Side-chain replacements in a nanobody modelled against FliJ

The target is the flagellar FliJ protein from Eubacteriales.

Target sequence: MKKFKFRYESVLKMRMDKEEEIKNNLAKLISKKQSLLDDLEELNKGSAQYDAYITDVMSTGTASGEFSKFESGKKYYKDHRNRIKHNIQRVDEQIRLTQEALVAAVKERKIMDKLKEKAFMEFVEAINVADEKLIEEVVNFANNKKNGE

Starting nanobody, numbered sequentially along the chain: DVQLVESGGGLVQPGGSLRLSCAYSGSISGIVVMDWYRQAPGKERELVAGILPGLFLGADSTNYADSVKGRFTISRDSAKNTVYLQMNSLKPEDTAVYYCNAIRVVGSDINDYWGQGTQVTVSS

Co-folded model of the target and the binder:
């Protein structure tokens, strides 16, 4: 019995696997971005609490020794905010590139789908032609037997 | 519209070699497969070899009819828009008209394009 075999099935499988790999990478990058956004939010909350603390200390008028702590704390929050923002920018660029790769991978997999569809339709047509020839042979045999009587 | 022009056919003795060329031109973006077919007198056209160009950094994927494996090699030169069929250890049963075929996919459209063919004759 003749079965349909697509001569590029291994390529189709490879394109499907690549597409899935890129989808998984994109999901990981989105998760990483959310983690960085959460870190930034926590840092901003800490910064606001620190600013309130400094405001309270300065309002009492007795904090002459606190200026060094004030500068150290402001530097801490500034430096870490900049680091997190830099990491977010880097992840955003990775997301953009990964999205572009996904679009290309989907397009290439769809091309293979169409090639397989074309090959399958040709296979079906070949079966139909063979079936028509068999029916013609049966009809011709039946007609010849009737006429020979 | 894609135009295909075969060349390199001819008369050769058994055991000899020929290299067929298929130059493609026109609306060539979207060509995804290039194939060689052959048709001997009184026989159906049959696939001989096919090449699917590799994506970005990937290797080309090739396939061959069982009757030609190990003897024929399909290759391409994208700079020259040409596909080759190197035919070694030729046998009388390889005698046929050889046709180049291209499959083009653009959006939802898929089309075949055929060359006019080149005669290969293997005879002593």
């Amino acid at each position: 019995m003749k079965k349909f075999k697509f001569r590029y099935e291994s390529v189709l499988k490879m394109r499907m696997d690549k597409e899935e790999e890129i989808k998984n990478n994109l999901a990981k990058l989105i998760s990483k971005k959310q983690s960085l956004l959460d870190d930034l939010e926590e840092l901003n909350k800490g910064s606001a609490q620190y600013d309130a603390y400094i405001t309270d200390v300065m309002s009492t008028g007795t904090a002459s020794g606190e200026f060094s702590k004030f500068e150290s704390g402001k530097k801490y929050y500034k430096d870490h905010r900049n680091r997190i923002k830099h990491n977010i920018q880097r992840v955003d660029e990775q997301i953009r590139l990964t999205q572009e790769a996904l679009v290309a991978a989907v397009k290439e997999r769809k091309i293979m789908d169409k090639l397989k569809e074309k090959a399958f339709m040709e296979f079906v047509e070949a079966i139909n032609v063979a079936d028509e020839k068999l029916i013609e042979e049966v009809v011709n045999f039946a007609n010849n037997k009737k006429n020979g009587e | 519209d894609v135009q295909l022009v075969e060349s390199g056919g001819g008369l050769v003795q058994p055991g000899g070699s020929l290299r067929l060329s298929c130059a493609y031109s026109g609306s060539i973006s979207g060509i995804v497969v290039m194939d060689w077919y052959r048709q001997a007198p009184g026989k159906e056209r049959e696939l001989v070899a096919g090449i699917l160009p590799g994506l970005f950094l990937g290797a080309d994927s090739t396939n061959y009819a069982d009757s030609v494996k190990g003897r024929f090699t399909i290759s391409r030169d994208s700079a020259k828009n040409t596909v080759y069929l190197q035919m070694n250890s030729l046998k009388p049963e390889d005698t046929a008209v050889y046709y180049c075929n291209a499959i083009r996919v653009v959006g939802s459209d898929i089309n075949d394009y055929w060359g006019q063919g080149t005669q290969v004759t293997v005879s002593s």

Every effect reported here rests on a computed assessment of a predicted interface, so neither structures nor outcomes are measurements.

The first design applies G50F+L55D+G107A to the starting nanobody, which serves as the template. Binder Leu55 rests against target Arg15 and Glu108, while Gly50 only grazes target Arg7 and Tyr8, and Gly107 grazes target Lys114. Predicted affinity decreases, and the model finds no reliable binding arrangement. A ring at position 50 may lack room, or Asp55 may be repelled by target Glu108.

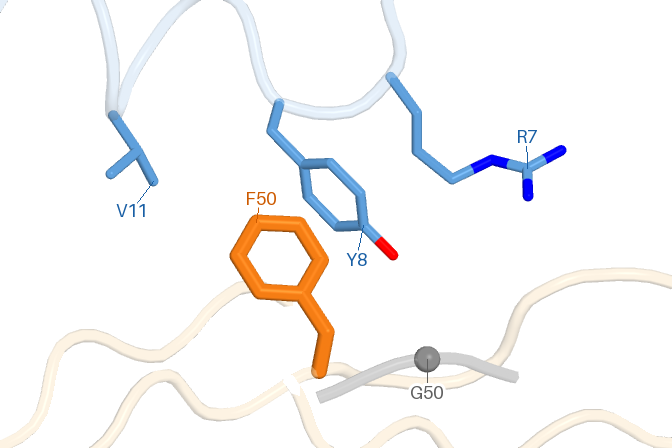
G50F near target Arg7, Tyr8 and Val11, with the old side chain gray, the new one orange and target residues blue. Each close-up shows one of several predicted models, with close polar atoms joined by dashes; the description keeps to bonds found in a majority of the models.

V32P+L55E+V105G alters binder Val32, which lies against target Ile111 and Leu115, together with Leu55 and Val105, the latter in marginal contact with target Ile111 and Lys114. Predicted affinity is essentially unchanged, and the template stays. The nanobody shifts: Pro32 has no lasting contact, Glu55 only brushes target Arg15, and binder Ile110 leaves target Leu115 and Lys118. Binder Tyr37 now meets target Lys118 and hydrogen-bonds to Glu122, which may offset the losses.

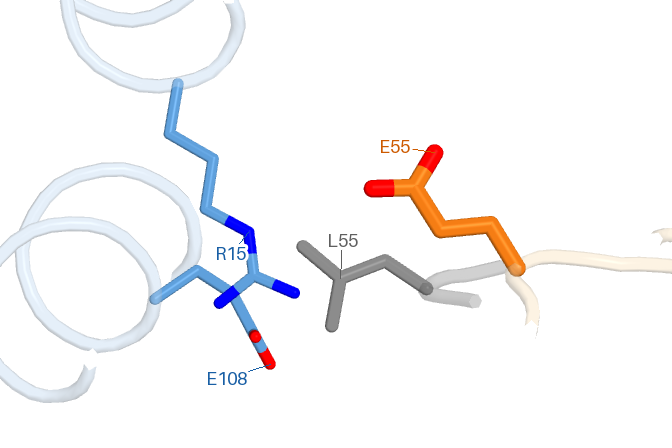
L55E beside target Arg15 and Glu108.

In L52K+V105L+D112N, the residues replaced are binder Leu52, which contacts target Tyr8 and Met112, the peripheral Val105, and Asp112, which forms a salt bridge with target Lys118 but lies near the like-charged Glu122. By the model, this design is much less likely to bind, and its placement is uncertain. A charge on a hydrophobic patch and the loss of an ion pair are both plausible causes.

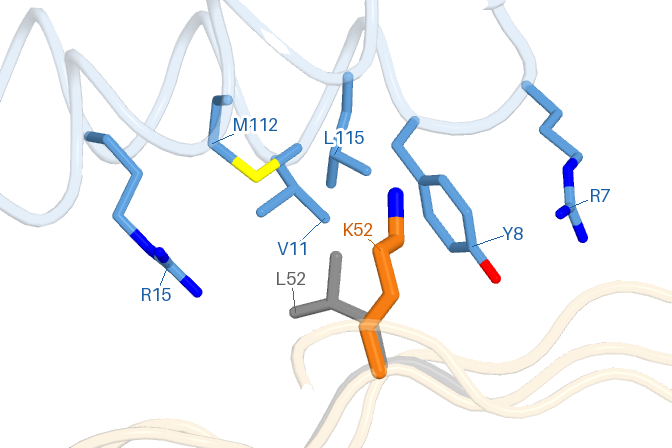
L52K laid onto the template's pose, among target Arg7, Tyr8, Val11, Arg15, Met112 and Leu115.

G50W+L55E returns to binder Gly50, beside target Arg7 and Tyr8, and Leu55, against target Arg15 and Glu108. Predicted affinity decreases sharply, with no dependable complex. Since Glu55 was tolerated in the second design, albeit with a shifted pose, suspicion falls on tryptophan crowding a place where glycine has no side chain.

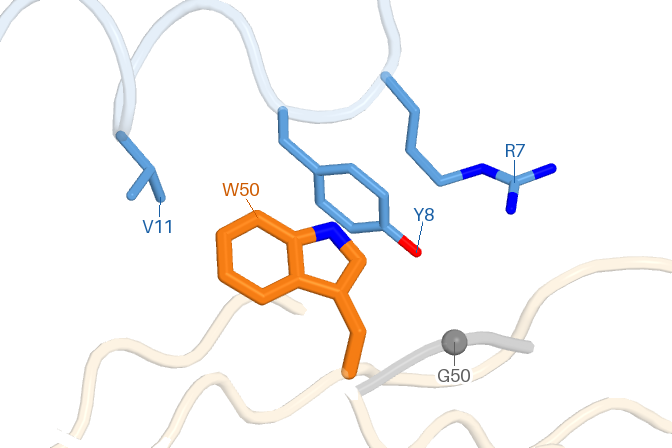
G50W near target Arg7, Tyr8 and Val11.

P53Y+I110V replaces binder Pro53, at the fringe of target Arg15, and Ile110, which lies against target Lys114, Leu115 and Lys118. Predicted affinity increases, and this design becomes the template. Tyr53 still scarcely reaches Arg15, and the shorter Val110 keeps only the lysines. Elsewhere, binder Leu52 gains target Val11, and binder Phe56 gains target Ala104 and a backbone hydrogen bond to Glu108. Binder Val33 loses target Tyr8, Leu55 loses target Arg15, and Asn63 loses its bond to target Arg7. Removing proline may let the CDR2 loop settle differently, although neither replacement is tested alone.

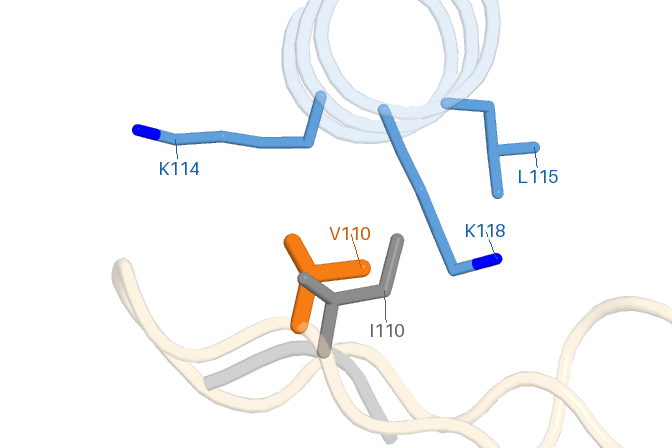
I110V beside target Lys114, Leu115 and Lys118.

L52N+L57Y changes binder Leu52, now against target Tyr8, Val11 and Met112, and Leu57, which touches target Ala105 and Glu108 and bonds to the latter through its backbone. The model rates binding as far less likely and cannot place the nanobody convincingly. Polar asparagine is probably a poor partner for the hydrophobic patch, though a contribution from Tyr57 cannot be excluded.

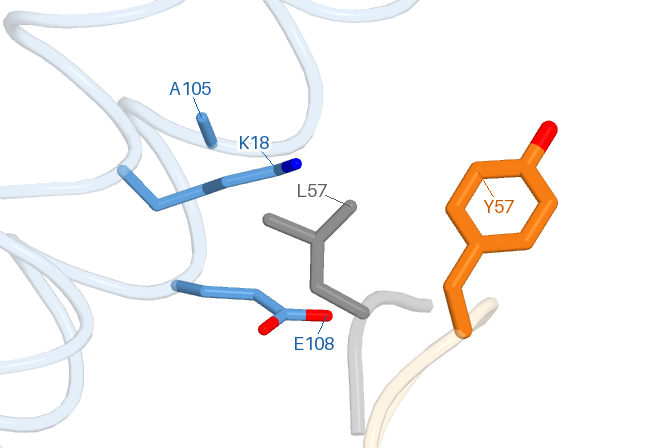
L57Y laid onto the template's pose, near target Lys18, Ala105 and Glu108.

L52P+F56I+L57F replaces the same leucines along with binder Phe56, which rests on target Ala104 and Glu108 and also makes a backbone bond to that glutamate. A large decrease in predicted affinity follows, and no clear binding mode emerges. Proline and beta-branched isoleucine both restrict the main chain, so they may distort a loop that uses its backbone at the interface.

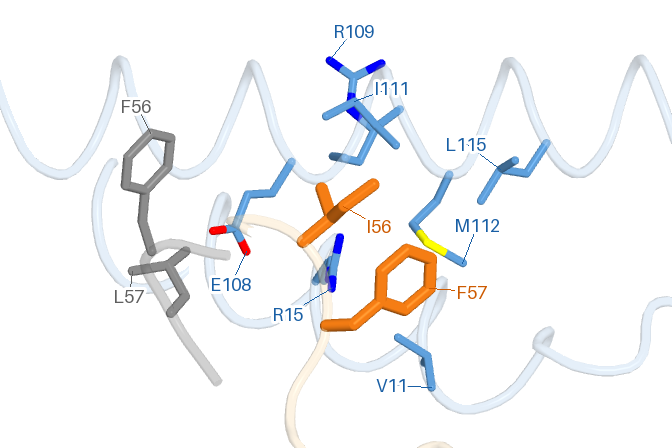
F56I and L57F laid onto the template's pose, with target Val11, Arg15, Glu108, Arg109, Ile111, Met112 and Leu115.

L52F+V105L enlarges binder Leu52, on the hydrophobic patch, and Val105, which in this template rests against target Lys114. Predicted affinity decreases steeply. Phe52 nevertheless keeps leucine's partners, and Leu105 adds target Ile111. Binder Asp35 trades its salt bridge with target Arg7 for a hydrogen bond to Tyr8, binder Val33 leaves target Leu115, and binder Tyr37 bonds to target Arg7. The extra bulk may displace neighbouring contacts, but these changes do not obviously explain so large a decrease.

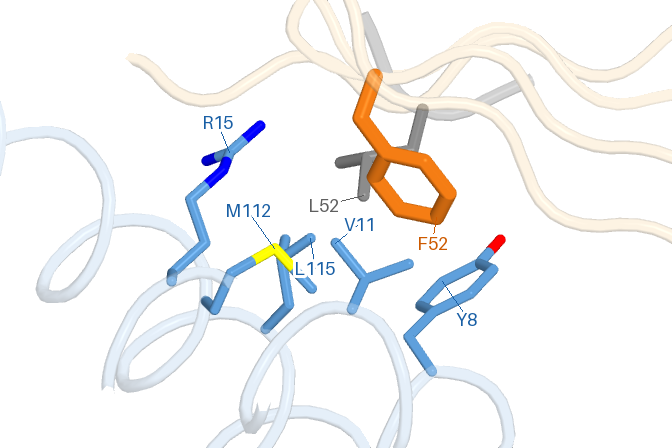
L52F among target Tyr8, Val11, Arg15, Met112 and Leu115.

M34V+F56Y+S108D involves binder Met34, which has no persistent target contact, Phe56, on target Ala104 and Glu108, and Ser108, just within reach of target Lys114. The design is about as likely to bind as the template, by the model, and is not carried forward. Val34 stays off the interface, Tyr56 reproduces the contacts of phenylalanine, and Asp108 forms a salt bridge with target Lys114. That pair may be worth little here, or another replacement may cancel it.

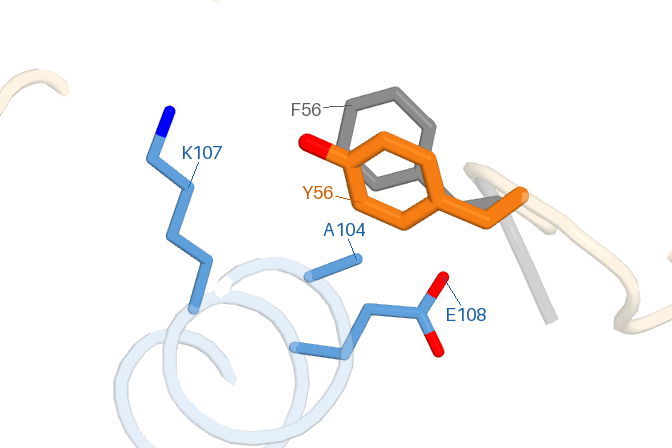
F56Y beside target Ala104, Lys107 and Glu108.

L55K+L57Y+V105M replaces binder Leu55, now against target Glu108, Leu57, against target Ala105 and Glu108, and Val105, against target Lys114. Predicted affinity holds roughly level, leaving the template in place. Lys55 touches target Ile111 and makes a backbone bond to Glu108. Tyr57 keeps its backbone bond and adds target Lys18 and Ala104, while Met105 adds target Ile111 and Leu115. Binder Val32, however, loses target Leu115, so the gains may be offset. The tolerance of Tyr57 points to Asn52 as the likelier problem in L52N+L57Y.

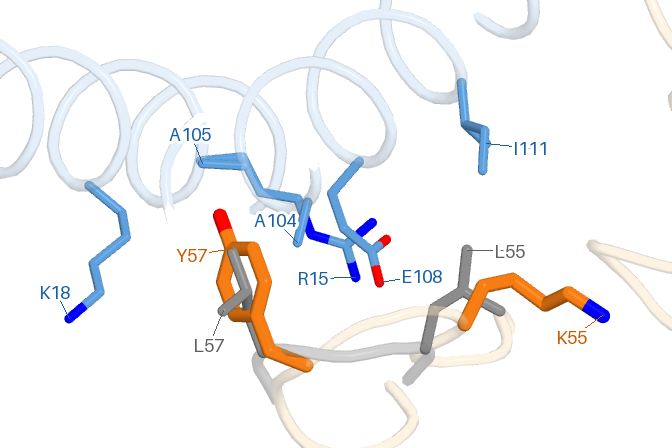
L57Y and L55K with target Arg15, Lys18, Ala104, Ala105, Glu108 and Ile111.

G50D+F56R+L57N puts polar side chains at binder Gly50, near target Arg7 and Tyr8, and at Phe56 and Leu57, which cover target Ala104, Ala105 and Glu108. Binding becomes much less likely in the model, which settles on no arrangement. Position 50 may lack room even for aspartate, and asparagine may cover the target's nonpolar surface less well than leucine.

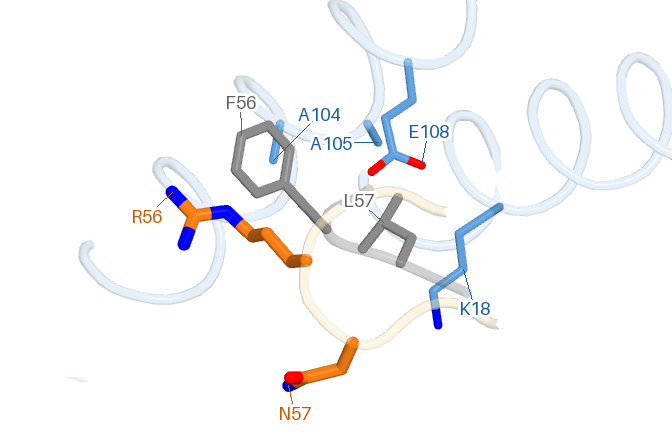
F56R and L57N laid onto the template's pose, near target Lys18, Ala104, Ala105 and Glu108.

V33Y+D35A+L57F changes binder Val33, against target Leu115, Asp35, paired with target Arg7, and Leu57, on target Ala105 and Glu108. Predicted affinity decreases greatly, and the complex is poorly defined. Alanine cannot keep the salt bridge, and tyrosine may be too large for position 33. These seem likelier causes than Phe57, given that a ring was accommodated there earlier.

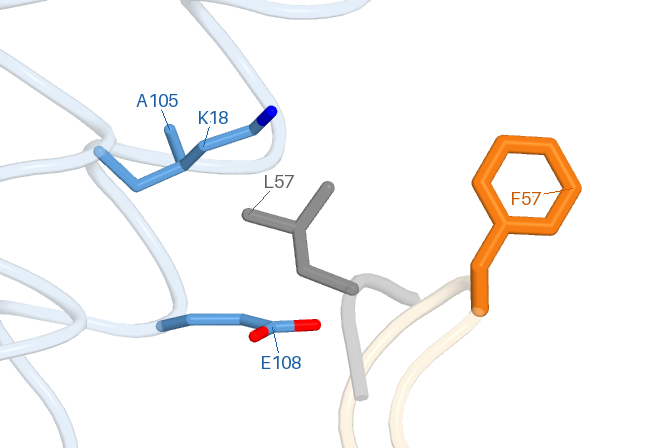
L57F laid onto the template's pose, near target Lys18, Ala105 and Glu108.

F56K+G58S+S108D replaces binder Phe56, on target Ala104 and Glu108, Gly58, which makes no regular contact, and Ser108, at the edge of target Lys114. By the model, this design is more likely to bind, and it becomes the template. Lys56 retains target Ala104 and the backbone bond to Glu108, and binder Leu57 also reaches Ala104. Ser58 hydrogen-bonds to target Arg15 and Glu108, and Asp108 pairs with target Lys114. Because Asp108 appeared earlier without a net gain, the CDR2 replacements probably matter, perhaps through a small hydroxyl that can both donate and accept hydrogen bonds.

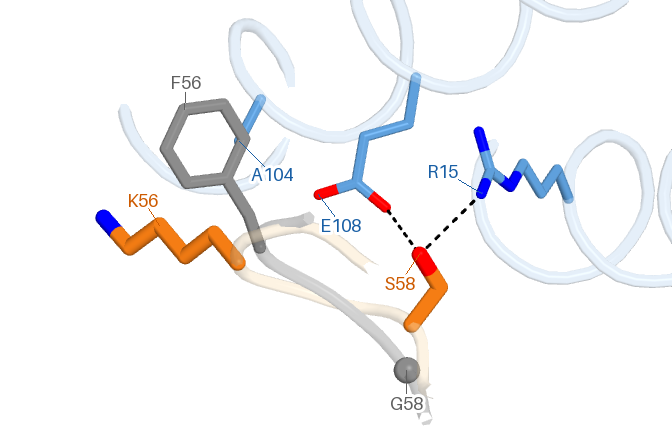
F56K and G58S beside target Arg15, Ala104 and Glu108.

L52F+D108S alters binder Leu52, still against target Tyr8, Val11 and Met112, and Asp108, the partner of target Lys114. There is a marked decrease in predicted affinity, with no trustworthy pose. Serine cannot form the salt bridge, but earlier templates carried it, and Phe52 now appears in a second strongly disfavored design. The ring is therefore the stronger suspect.

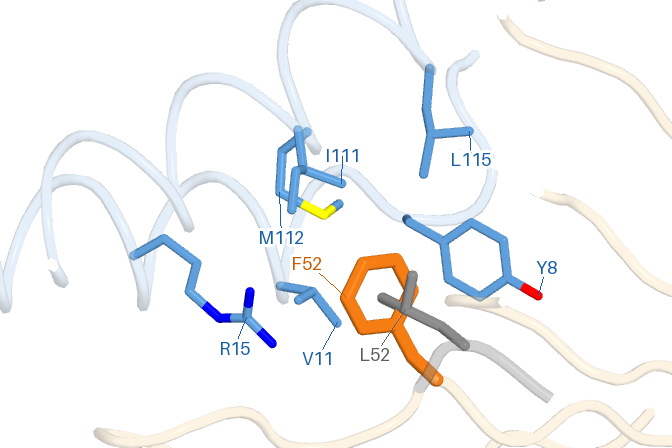
L52F among target Tyr8, Val11, Arg15, Ile111, Met112 and Leu115.

L52V+G107E+V110Q changes binder Leu52 on the same patch, Gly107, which skims target Lys114, and Val110, against target Lys114 and Lys118. Predicted affinity decreases, so the template is retained. Val52 keeps leucine's partners, Glu107 makes a backbone bond to target Lys114, and Gln110 contacts target Leu115 and makes a backbone bond to Lys118. Binder Val33 moves from target Leu115 to Tyr8, binder Leu47 leaves target Arg7, and binder Asn63 loses its bond to target Tyr8, which binder Asp35 takes up. The shorter valine may seat this region less well, though its effect is not isolated.

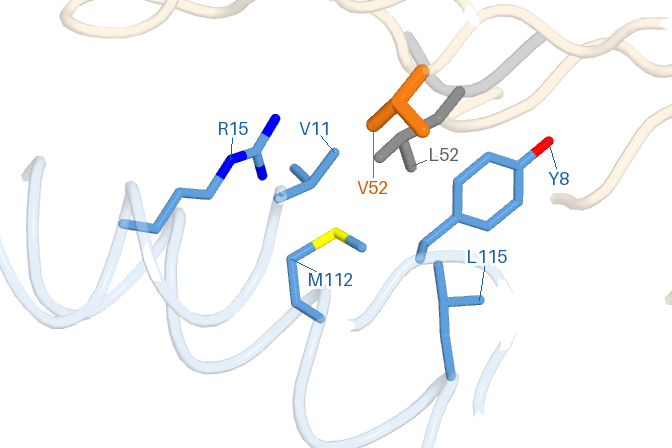
L52V among target Tyr8, Val11, Arg15, Met112 and Leu115.

The best design overall carries P53Y+F56K+G58S+S108D+I110V. Its predicted affinity is far higher than that of the starting nanobody, although the modelled interface is only moderately certain.

Its sequence is: DVQLVESGGGLVQPGGSLRLSCAYSGSISGIVVMDWYRQAPGKERELVAGILYGLKLSADSTNYADSVKGRFTISRDSAKNTVYLQMNSLKPEDTAVYYCNAIRVVGDDVNDYWGQGTQVTVSS

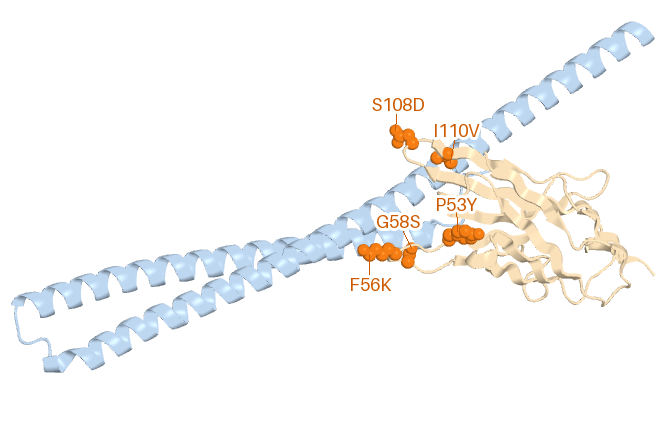
The whole complex, with the target pale blue, the binder pale orange and side chains that differ from the start as orange spheres.

The predictions favor a binder that covers the target's hydrophobic helical surface with modest aliphatic side chains: Leu52 against target Tyr8, Val11 and Met112, and Val32, Val33 and Ile103 around target Leu115. In CDR2 they favor backbone bonds from positions 56 and 57 to target Glu108, leucine or possibly tyrosine at 57, and serine at 58 between target Arg15 and Glu108. Position 56 accepts an aromatic ring or lysine. The target's basic residues are met by binder aspartates, with Asp35 at Arg7, Asp108 at Lys114 and Asp112 at Lys118, while binder Val110 rests against those lysines and Asn63 bonds to target Arg7 and Tyr8.

The predictions argue against replacing binder Leu52, adding a side chain at Gly50, or giving up Asp35 or Asp112. Every design that does so is predicted to bind less well, although each also carries other replacements. Additional contacts alone do not ensure a higher predicted affinity, particularly when existing ones are displaced.